Designing a nanobody against a Panacea domain protein

Aromatic rings favour nonpolar neighbours, while carboxylates need water or polar partners, and a binder at this largely helical site must accommodate both side by side. The target is an antitoxin SocA-like Panacea domain-containing protein from Bacillota, and the binder is a 123-residue nanobody. All structures and binding outcomes here are computed, and none is measured.

Target sequence: MKAIEVAKWFINELHPEPLKLQKLLYLAQGFSFAFYDRELFEDNIEAWVHGPVVPIVYHEYSSFKYNPISMNYELNDFSKDDQDVLNYVKDNYAKYDSKFLEEMTHNQEPWLMSRDGLDPDEKSDKTISKSAIASYFTSFINQPEEEAWD

Starting nanobody: QVQLQESGGGLVQAGGSLRVSCAASGRTSSILATAWFRQAPGKEREFLAAMYFTGRTDYGDSVRGRFTISRDYAKNSVDLQLDGLRPEDTAVYYCAAARKQRYVDDPGRYEYWGQGTQVTVSS

Modelled complex:
Amino acid sequence: MKAIEVAKWFINELHPEPLKLQKLLYLAQGFSFAFYDRELFEDNIEAWVHGPVVPIVYHEYSSFKYNPISMNYELNDFSKDDQDVLNYVKDNYAKYDSKFLEEMTHNQEPWLMSRDGLDPDEKSDKTISKSAIASYFTSFINQPEEEAWD
Amino acid sequence: QVQLQESGGGLVQAGGSLRVSCAASGRTSSILATAWFRQAPGKEREFLAAMYFTGRTDYGDSVRGRFTISRDYAKNSVDLQLDGLRPEDTAVYYCAAARKQRYVDDPGRYEYWGQGTQVTVSS
């Protein structure tokens, strides 16, 4: 589906600030790959200074700056599998503020590898590959606790 | 390597209840779906219920409203409460686990299986 439709779901449920919305979108895409072996949305995610961003959604809501996005939408139908992913992200990650989520994404391979060779404050619009996102999140949820000694 | 062990089967009168439990051991961090199936002699394996990693549940049509799947965090098990039991519920009840949450009603998607526990419902 389009990322803007996923964004509207998060906006209705949470009224997040714009930067937090971007992190929730990134996490939802990653967990959709991890749980269901498919992308949630077709739009690209880019490796911006402050973490993963979906540019088409960013430009829609950037005028809210650091304020909650106070919109309410009539939503399109979401499949049961897609709603499961969205609820999982809400239930487990929405409690964190945007600064915490930014730091979390800065420590994950998809963002780090897409920024390889850049200064920490260097602007970039490099696409984070869907395969990198899928690989990371699949490994993240399947991480064996005791595999380090093998 | 995940091992599944069912318990709680037995003989019960029609209209009665049982609770069957599925304990998982080994490298369980990769399990994303745990399900209950049953198989009566001469019949195909029937989907009963699934517990997703996310906490989502799904039920087979024949048992919806009578059976309840739950996670017991104290026992680290996935349990199936069997209520309103009928003689046609007599079967071996199997626990299964998979590393993906897709097509949870398809027994072919499950990589790990328990040995089964017999449930017998007398009239």
């Amino acid at each position: 589906m389009k990322a803007i439709e996923v964004a509207k779901w998060f906006i209705n449920e949470l009224h997040p600030e714009p930067l937090k919305l971007q992190k929730l979108l990134y996490l939802a895409q990653g967990f959709s790959f991890a749980f269901y072996d498919r992308e949630l949305f077709e739009d690209n995610i880019e490796a911006w200074v402050h973490g993963p961003v979906v540019p088409i959604v960013y430009h829609e809501y950037s005028s809210f700056k650091y304020n909650p996005i106070s919109m309410n939408y009539e939503l399109n139908d979401f499949s049961k599998d897609d709603q499961d992913v969205l609820n999982y992200v809400k239930d487990n990650y929405a409690k964190y503020d945007s600064k915490f989520l930014e730091e979390m994404t800065h420590n994950q391979e998809p963002w780090l590898m897409s920024r390889d060779g850049l200064d920490p404050d260097e602007k970039s619009d490099k696409t984070i590959s869907k395969s990198a996102i899928a690989s990371y999140f699949t490994s993240f949820i399947n991480q064996p606790e005791e595999e380090a000694w093998d | 390597q995940v091992q599944l062990q069912e318990s709680g089967g037995g003989l019960v009168q029609a209209g009665g209840s049982l609770r069957v439990s599925c304990a998982a051991s080994g490298r369980t961090s990769s399990i994303l779906a745990t399900a209950w199936f049953r198989q009566a002699p001469g019949k195909e394996r029937e989907f009963l219920a699934a517990m997703y990693f996310t906490g989502r549940t799904d039920y087979g049509d024949s048992v919806r409203g009578r059976f309840t799947i739950s996670r017991d965090y104290a026992k680290n098990s996935v349990d199936l409460q069997l209520d309103g039991l009928r003689p046609e519920d007599t079967a071996v009840y199997y626990c299964a686990a998979a590393r993906k949450q897709r097509y949870v009603d398809d027994p072919g998607r499950y990589e790990y299986w328990g040995q089964g526990t017999q449930v017998t419902v007398s009239s």

Numbering runs sequentially along each chain, without an antibody scheme. At the start, the binder's Leu32, Phe53, Thr54 and Gln101 surround target Phe35, while its Arg56 and Lys100 pair with target Asp81 and Asp37, respectively. Each step edits the incumbent, meaning the best binder so far.

Does p.Ser29Leu/p.Arg56Tyr favour predicted binding or disfavour it? It strongly disfavours it, and the starting design stays. In the incumbent, CDR1 Ser29 grazes target Ile141 through Pro144, while CDR2 Arg56 forms a salt bridge with target Asp81 and a hydrogen bond with target Tyr36. The variant cannot be placed reliably. Losing the positive charge is a plausible cause, though the edits are not separated.

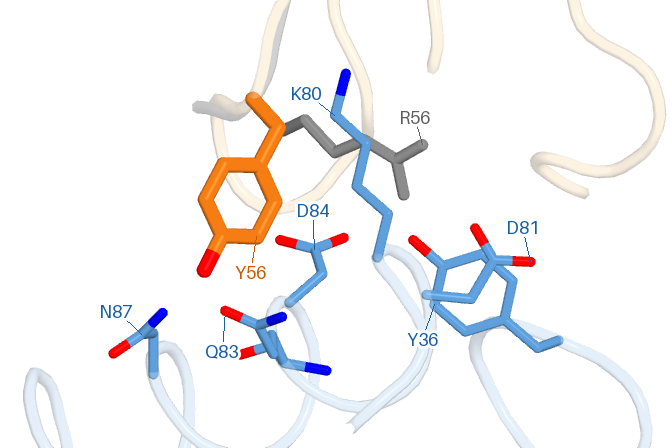
The p.Arg56Tyr edit is overlaid on the earlier pose, with the old side chain gray, the new one orange and target residues, including Tyr36, Asp81 and Asp84, blue. Throughout, dashed lines are the polar contacts of just the one model drawn; the text goes by what most predictions agree on, which may be fewer bonds.

How does p.Leu32Glu/p.Arg56Ser look for binding? Very poor; predicted binding deteriorates sharply, and both edits are dropped. The binder's CDR1 Leu32 rests against target Phe35 and Ile141, nonpolar company that probably suits glutamate badly. Serine at 56 also lacks arginine's reach and charge. No dependable bound arrangement emerges, and either edit could be responsible.

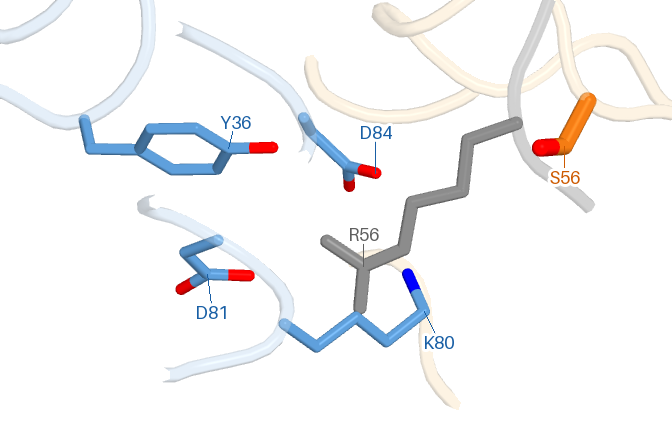
The p.Arg56Ser edit appears with target Tyr36, Lys80, Asp81 and Asp84.

If you try p.Ser30Ile/p.Gln101Met, what outcome do you anticipate? An improvement is predicted, and this variant becomes the incumbent. Binder position 30, in CDR1, touches target Asn142 before and after. In CDR3, Met101 keeps the backbone hydrogen bond to target Phe35 and the packing against Phe35 and Tyr36, but gives up glutamine's hydrogen bond to Tyr36. A flexible nonpolar chain may suit those rings better, although neither edit can claim the gain alone.

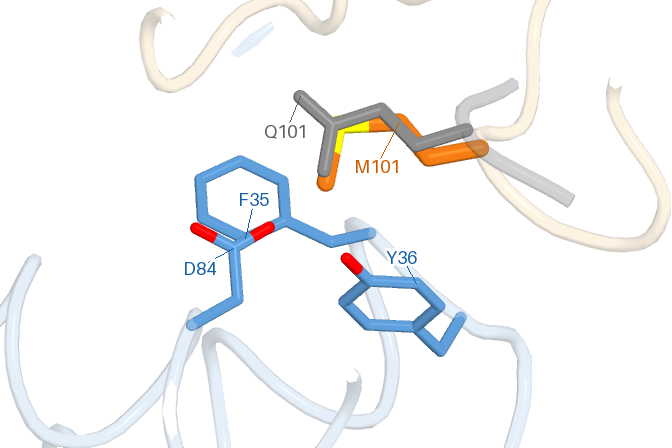
The p.Gln101Met edit appears with target Phe35, Tyr36 and Asp84.

What is the predicted effect of p.Ser29His/p.Lys100Trp on binding? Negative, so the incumbent stands. The binder's His29 preserves serine's hydrogen bond to the backbone of target Asn142 and adds packing there and at Pro144. In CDR3, Trp100 still touches target Asp37 but loses lysine's hydrogen bonds to the backbone of target Phe33 and Ala34.

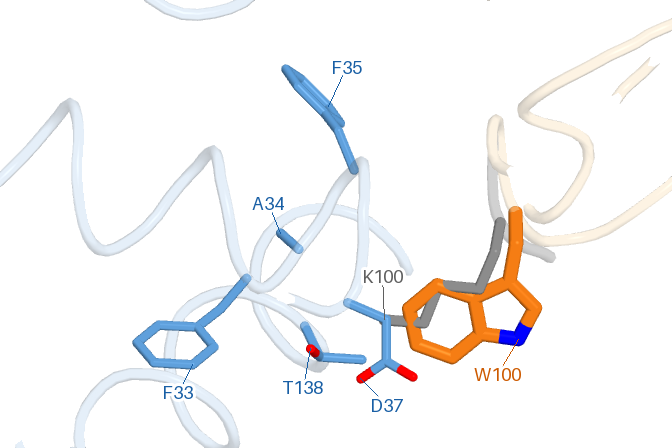
The p.Lys100Trp edit is shown near target Phe33, Ala34 and Asp37.

Would you classify p.Ser29His alone as affinity-enhancing, affinity-reducing or neutral? About neutral in the prediction, and serine stays. Histidine again keeps the bond to target Asn142, and its packing along target Asn142 through Pro144 brings no evident benefit. This points to the replacement of binder Lys100 as the likely liability in the previous step.

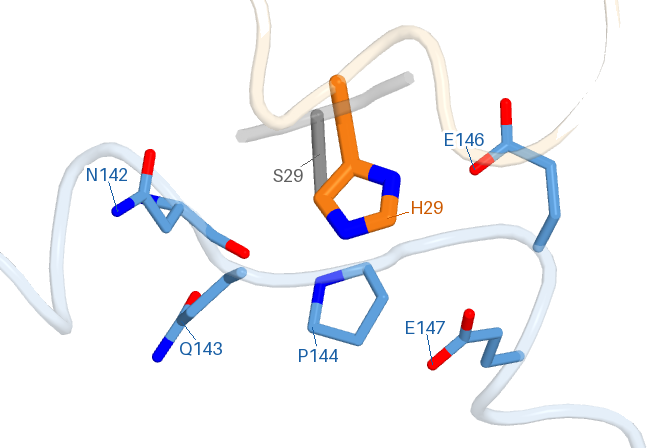
The p.Ser29His edit is shown near target Asn142, Gln143 and Pro144.

How does p.Arg56Gln change binding? It severely erodes predicted binding and is discarded. The incumbent's arginine lies along target Lys80 and Asp84 while bonding to Tyr36 and Asp81, whereas the variant finds no convincing position on the target. Glutamine can donate hydrogen bonds but is shorter and neutral, so this single edit suggests that polarity is not enough here.

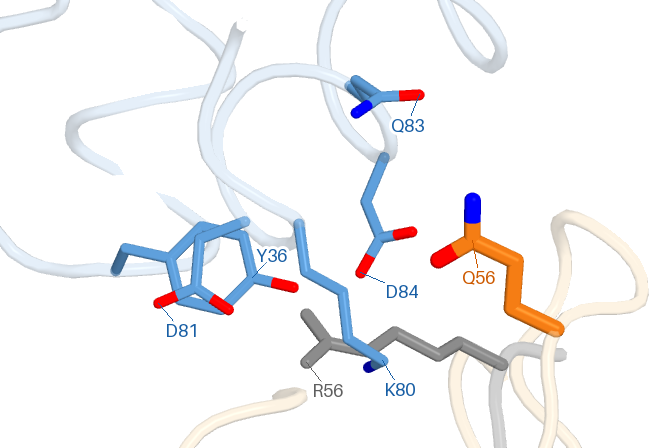
Target Tyr36, Lys80, Asp81 and Asp84 are drawn around p.Arg56Gln.

Does p.Arg56Glu/p.Lys100Ile favour modelled binding or disfavour it? It heavily disfavours it, and neither edit is kept. Glutamate would bring negative charge toward target Asp81 and Asp84, and isoleucine's side chain cannot reproduce lysine's hydrogen bonds to target Phe33 and Ala34. Both explanations are inferred from the incumbent, since the variant's placement is uncertain.

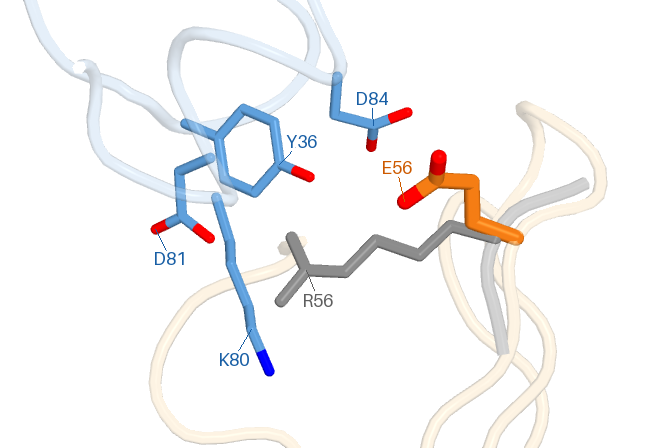
The p.Arg56Glu edit is overlaid on the earlier pose beside target Tyr36, Lys80, Asp81 and Asp84.

How does p.Tyr110Leu look for binding? Promising: predicted binding improves, and the edit is carried forward. Neither residue at this CDR3 position makes lasting contact with the target. Elsewhere, binder Lys100 gains a hydrogen bond to target Thr138, and binder Tyr52 stops packing against target Tyr36. The loop may settle differently, but the contacts do not clearly explain the gain.

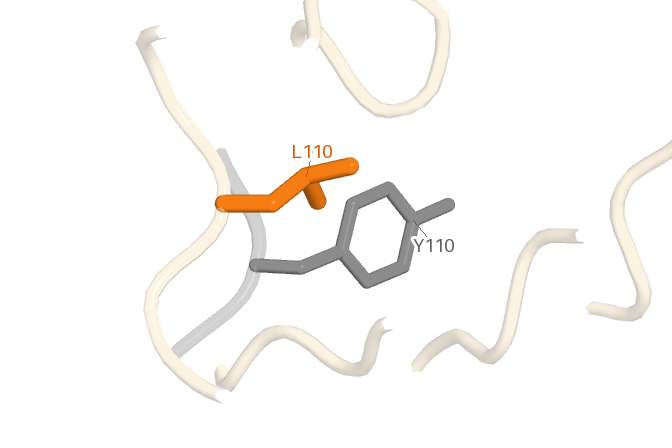
The p.Tyr110Leu edit is shown with no target residue near enough to draw.

What would you anticipate from p.Tyr52Arg/p.Thr54Val? A large predicted improvement, making this CDR2 variant the incumbent. The binder's Val54 keeps threonine's packing against target Phe35, Asp84 and Tyr88 without its hydrogen bond to Asp84. Binder Arg52 brushes target Tyr36 and Asp84, where tyrosine has no stable contact. Binder Arg56 gains a salt bridge to Asp84, although binder Asp58 loses one to target Lys80. Valine may suit the rings and free the carboxylate for Arg56, while Arg52 may add favourable charge, but their contributions are not isolated.

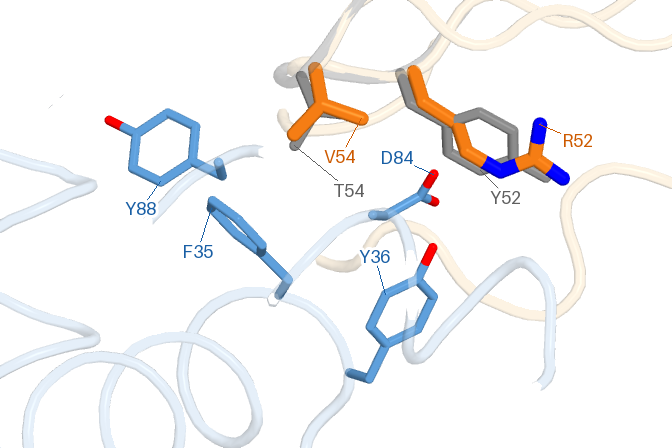
The p.Tyr52Arg/p.Thr54Val edits appear with target Phe35, Tyr36, Asp84 and Tyr88.

What, briefly, is the computed effect of p.Met101Leu on binding? Strongly negative, so methionine stays. Leucine retains the backbone bond to target Phe35 and the packing against Phe35 and Tyr36, but no longer reaches target Asp84. Binder Ser29 loses its hold on target Asn142 and Pro144, and target Ile141 meets binder Leu32 instead of Phe53. The shorter, branched chain may shift how the whole nanobody sits.

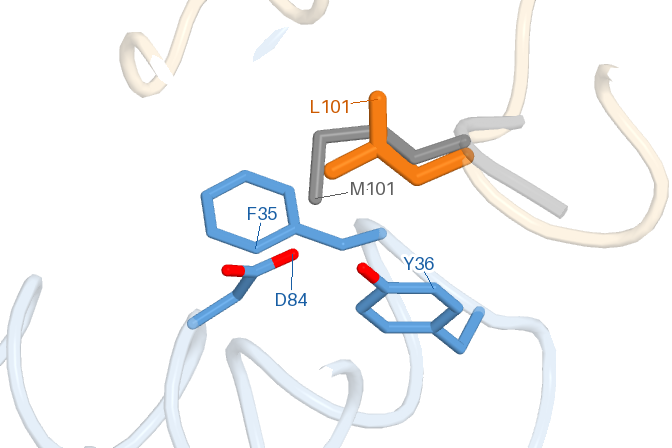
Target Phe35, Tyr36 and Asp84 are drawn around p.Met101Leu.

Is p.Leu32Phe/p.Arg102Tyr expected to be affinity-enhancing, affinity-reducing or neutral? Sharply affinity-reducing in the prediction, and the incumbent holds. The binder's Phe32 keeps contact with target Phe35 and adds Ile141. In CDR3, Tyr102 still lies against target Tyr36 and Asp37, but trades arginine's salt bridge with Asp37 for a hydrogen bond and loses the bond to Tyr36's backbone. The missing charge, the bulkier residue at 32, or both may be to blame.

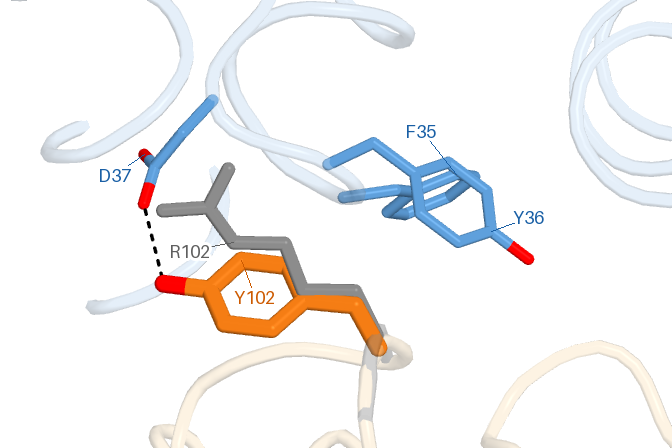
The p.Arg102Tyr edit is shown near target Phe35, Tyr36 and Asp37.

How, in short, does p.Ile30Ser/p.Val54Thr change binding? It greatly erodes predicted binding, so neither reversion is kept. The binder's Ser30 only skims target Asn142, against which isoleucine packs. Binder Thr54 recovers its hydrogen bond to target Asp84 while binder Arg56 loses its salt bridge there. That fits the idea of competition for the carboxylate, although the edit at 30 may share the cost.

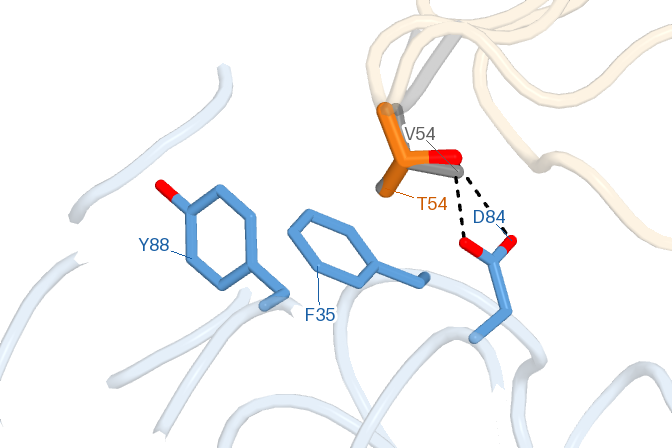
The p.Val54Thr edit appears with target Phe35, Asp84 and Tyr88.

Does p.Arg52Leu/p.Phe53Leu favour predicted binding or disfavour it? It disfavours it by a wide margin and is set aside. The incumbent's Phe53 nestles against target Phe35, Tyr88 and Ile141, while its Arg52 lightly touches target Tyr36 and Asp84. The variant yields no trustworthy complex. It removes an aromatic ring and a positive charge together, and either could matter.

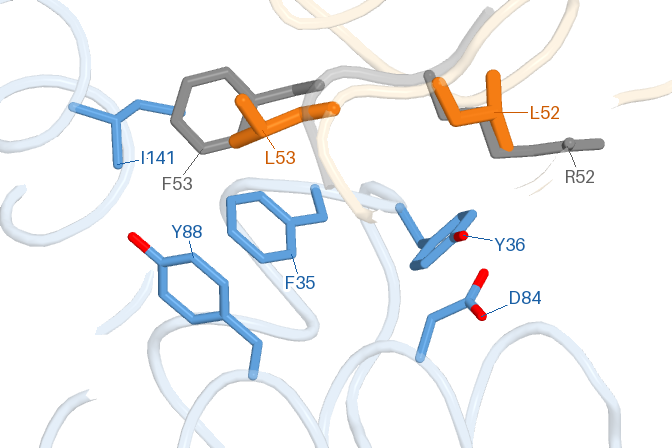
Target Phe35, Tyr36, Asp84, Tyr88 and Ile141 are drawn around p.Arg52Leu/p.Phe53Leu.

How does p.Ile30Val/p.Arg56Gly look for binding? Very poor; modelled binding falls steeply, and the incumbent remains. Valine trims the side chain that meets target Asn142, while glycine removes the one that now bridges target Asp81 and Asp84. The variant has no reliable placement, and the earlier glutamine result makes the lost arginine the likelier cause.

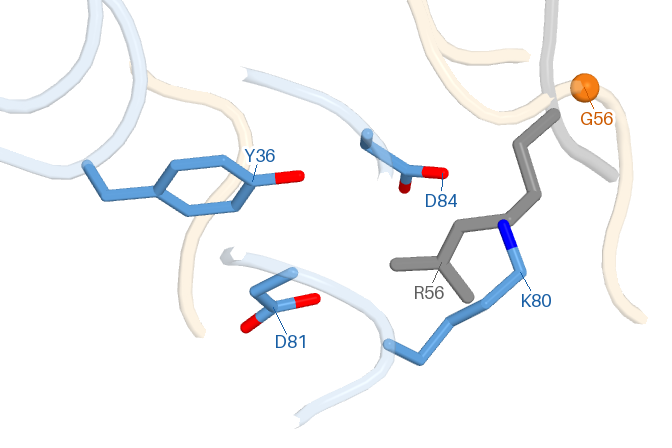
The p.Arg56Gly edit appears with target Tyr36, Lys80, Asp81 and Asp84.

If you try p.Arg56His, what do you anticipate for binding? A large predicted decline, so arginine is retained. With this edit alone, the nanobody's position on the target becomes uncertain. Histidine is shorter and mostly uncharged at neutral pH, so it probably cannot replace the salt bridges to target Asp81 and Asp84.

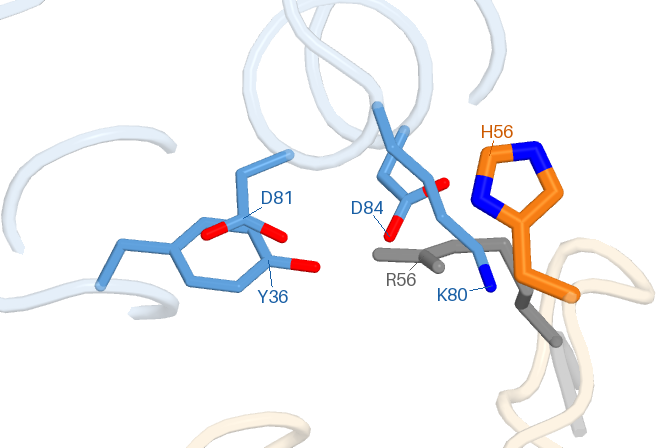
The p.Arg56His edit is shown near target Tyr36, Lys80, Asp81 and Asp84.

What is the predicted effect of p.Lys100Thr/p.Arg102Ser on binding? Negative, and both edits are dropped. The binder's Thr100 bonds to the backbone of target Phe35 in place of lysine's bonds to Phe33 and Ala34. Binder Ser102 makes only glancing contacts, losing the salt bridge to target Asp37 and the bond to Tyr36's backbone. Short, neutral side chains seem to serve this edge of the site less well.

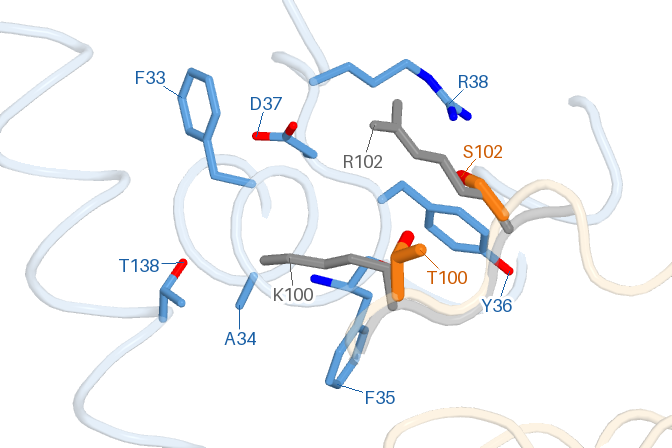
The p.Lys100Thr/p.Arg102Ser edits appear with target Phe33 through Arg38 and Thr138.

Would you class p.Phe53Tyr as affinity-enhancing, affinity-reducing or neutral? Roughly neutral as computed, so phenylalanine stays. Both rings lie against target Phe35, Tyr88 and Ile141. The shared ring presumably does the work, with the hydroxyl tolerated but adding little.

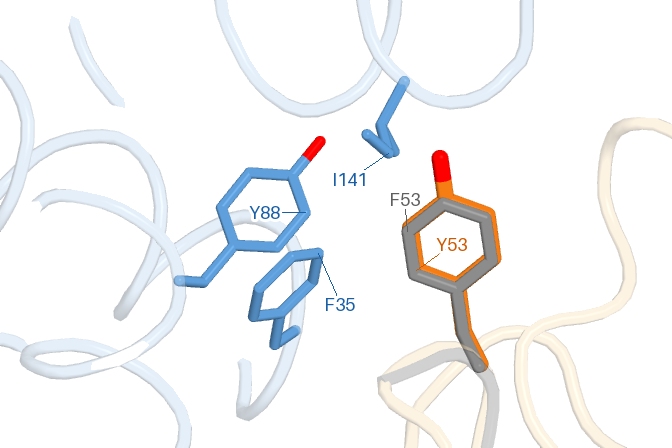
Target Phe35, Tyr88 and Ile141 are drawn around p.Phe53Tyr.

What does p.Leu32Ile/p.Arg52Ile do to binding? It badly erodes predicted binding and is not adopted. The incumbent's Leu32 touches target Phe35 and its Arg52 grazes target Tyr36 and Asp84, but the variant cannot be positioned with confidence. Altered branching at 32 or lost charge at 52 could be responsible, and the contacts do not settle which.

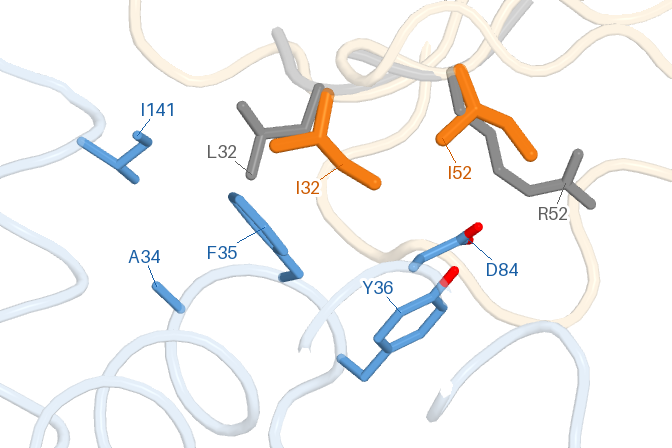
The p.Leu32Ile/p.Arg52Ile edits are overlaid on the earlier pose beside target Phe35, Tyr36, Asp84 and Ile141.

The best design overall carries p.Ser30Ile/p.Tyr52Arg/p.Thr54Val/p.Gln101Met/p.Tyr110Leu. It is predicted to bind far better than the start, with a confidently modelled interface.

Final nanobody: QVQLQESGGGLVQAGGSLRVSCAASGRTSIILATAWFRQAPGKEREFLAAMRFVGRTDYGDSVRGRFTISRDYAKNSVDLQLDGLRPEDTAVYYCAAARKMRYVDDPGRLEYWGQGTQVTVSS

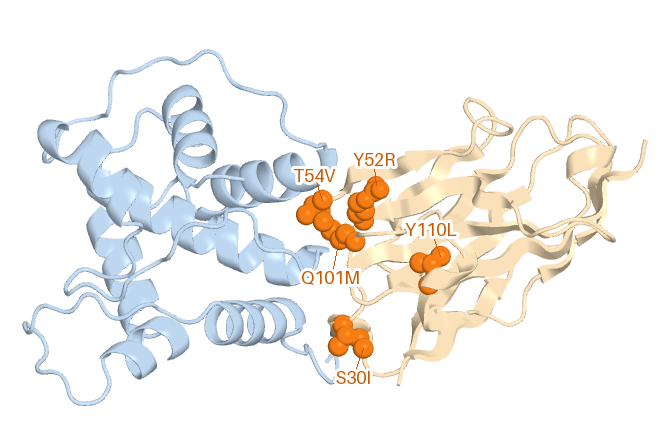
The whole final complex shows the target in pale blue and the binder in pale orange, with side chains that differ from the start as orange spheres.

The predictions favour a binder that covers target Phe35 and its neighbours with nonpolar side chains. That means an aromatic ring at binder position 53, methionine over leucine at 101, and valine at 54 together with isoleucine at 30. Leucine at 32 is the prudent choice, though its replacements are tested only alongside other edits. Leucine at 110 helps without steady contact, and position 29 accepts serine or histidine.

Around that centre, the predictions favour long, positively charged side chains. Binder Arg56, facing target Asp81 and Asp84, has the clearest support, since every variant lacking it fares far worse. Binder Lys100 bonds to the target backbone, Arg102 pairs with target Asp37, and Arg52 sits near target Asp84, although the evidence for these comes from paired edits. Avoid neutralising or reversing these charges, and do not assume that an extra hydrogen bond or a similar-looking nonpolar residue will improve or even preserve predicted binding.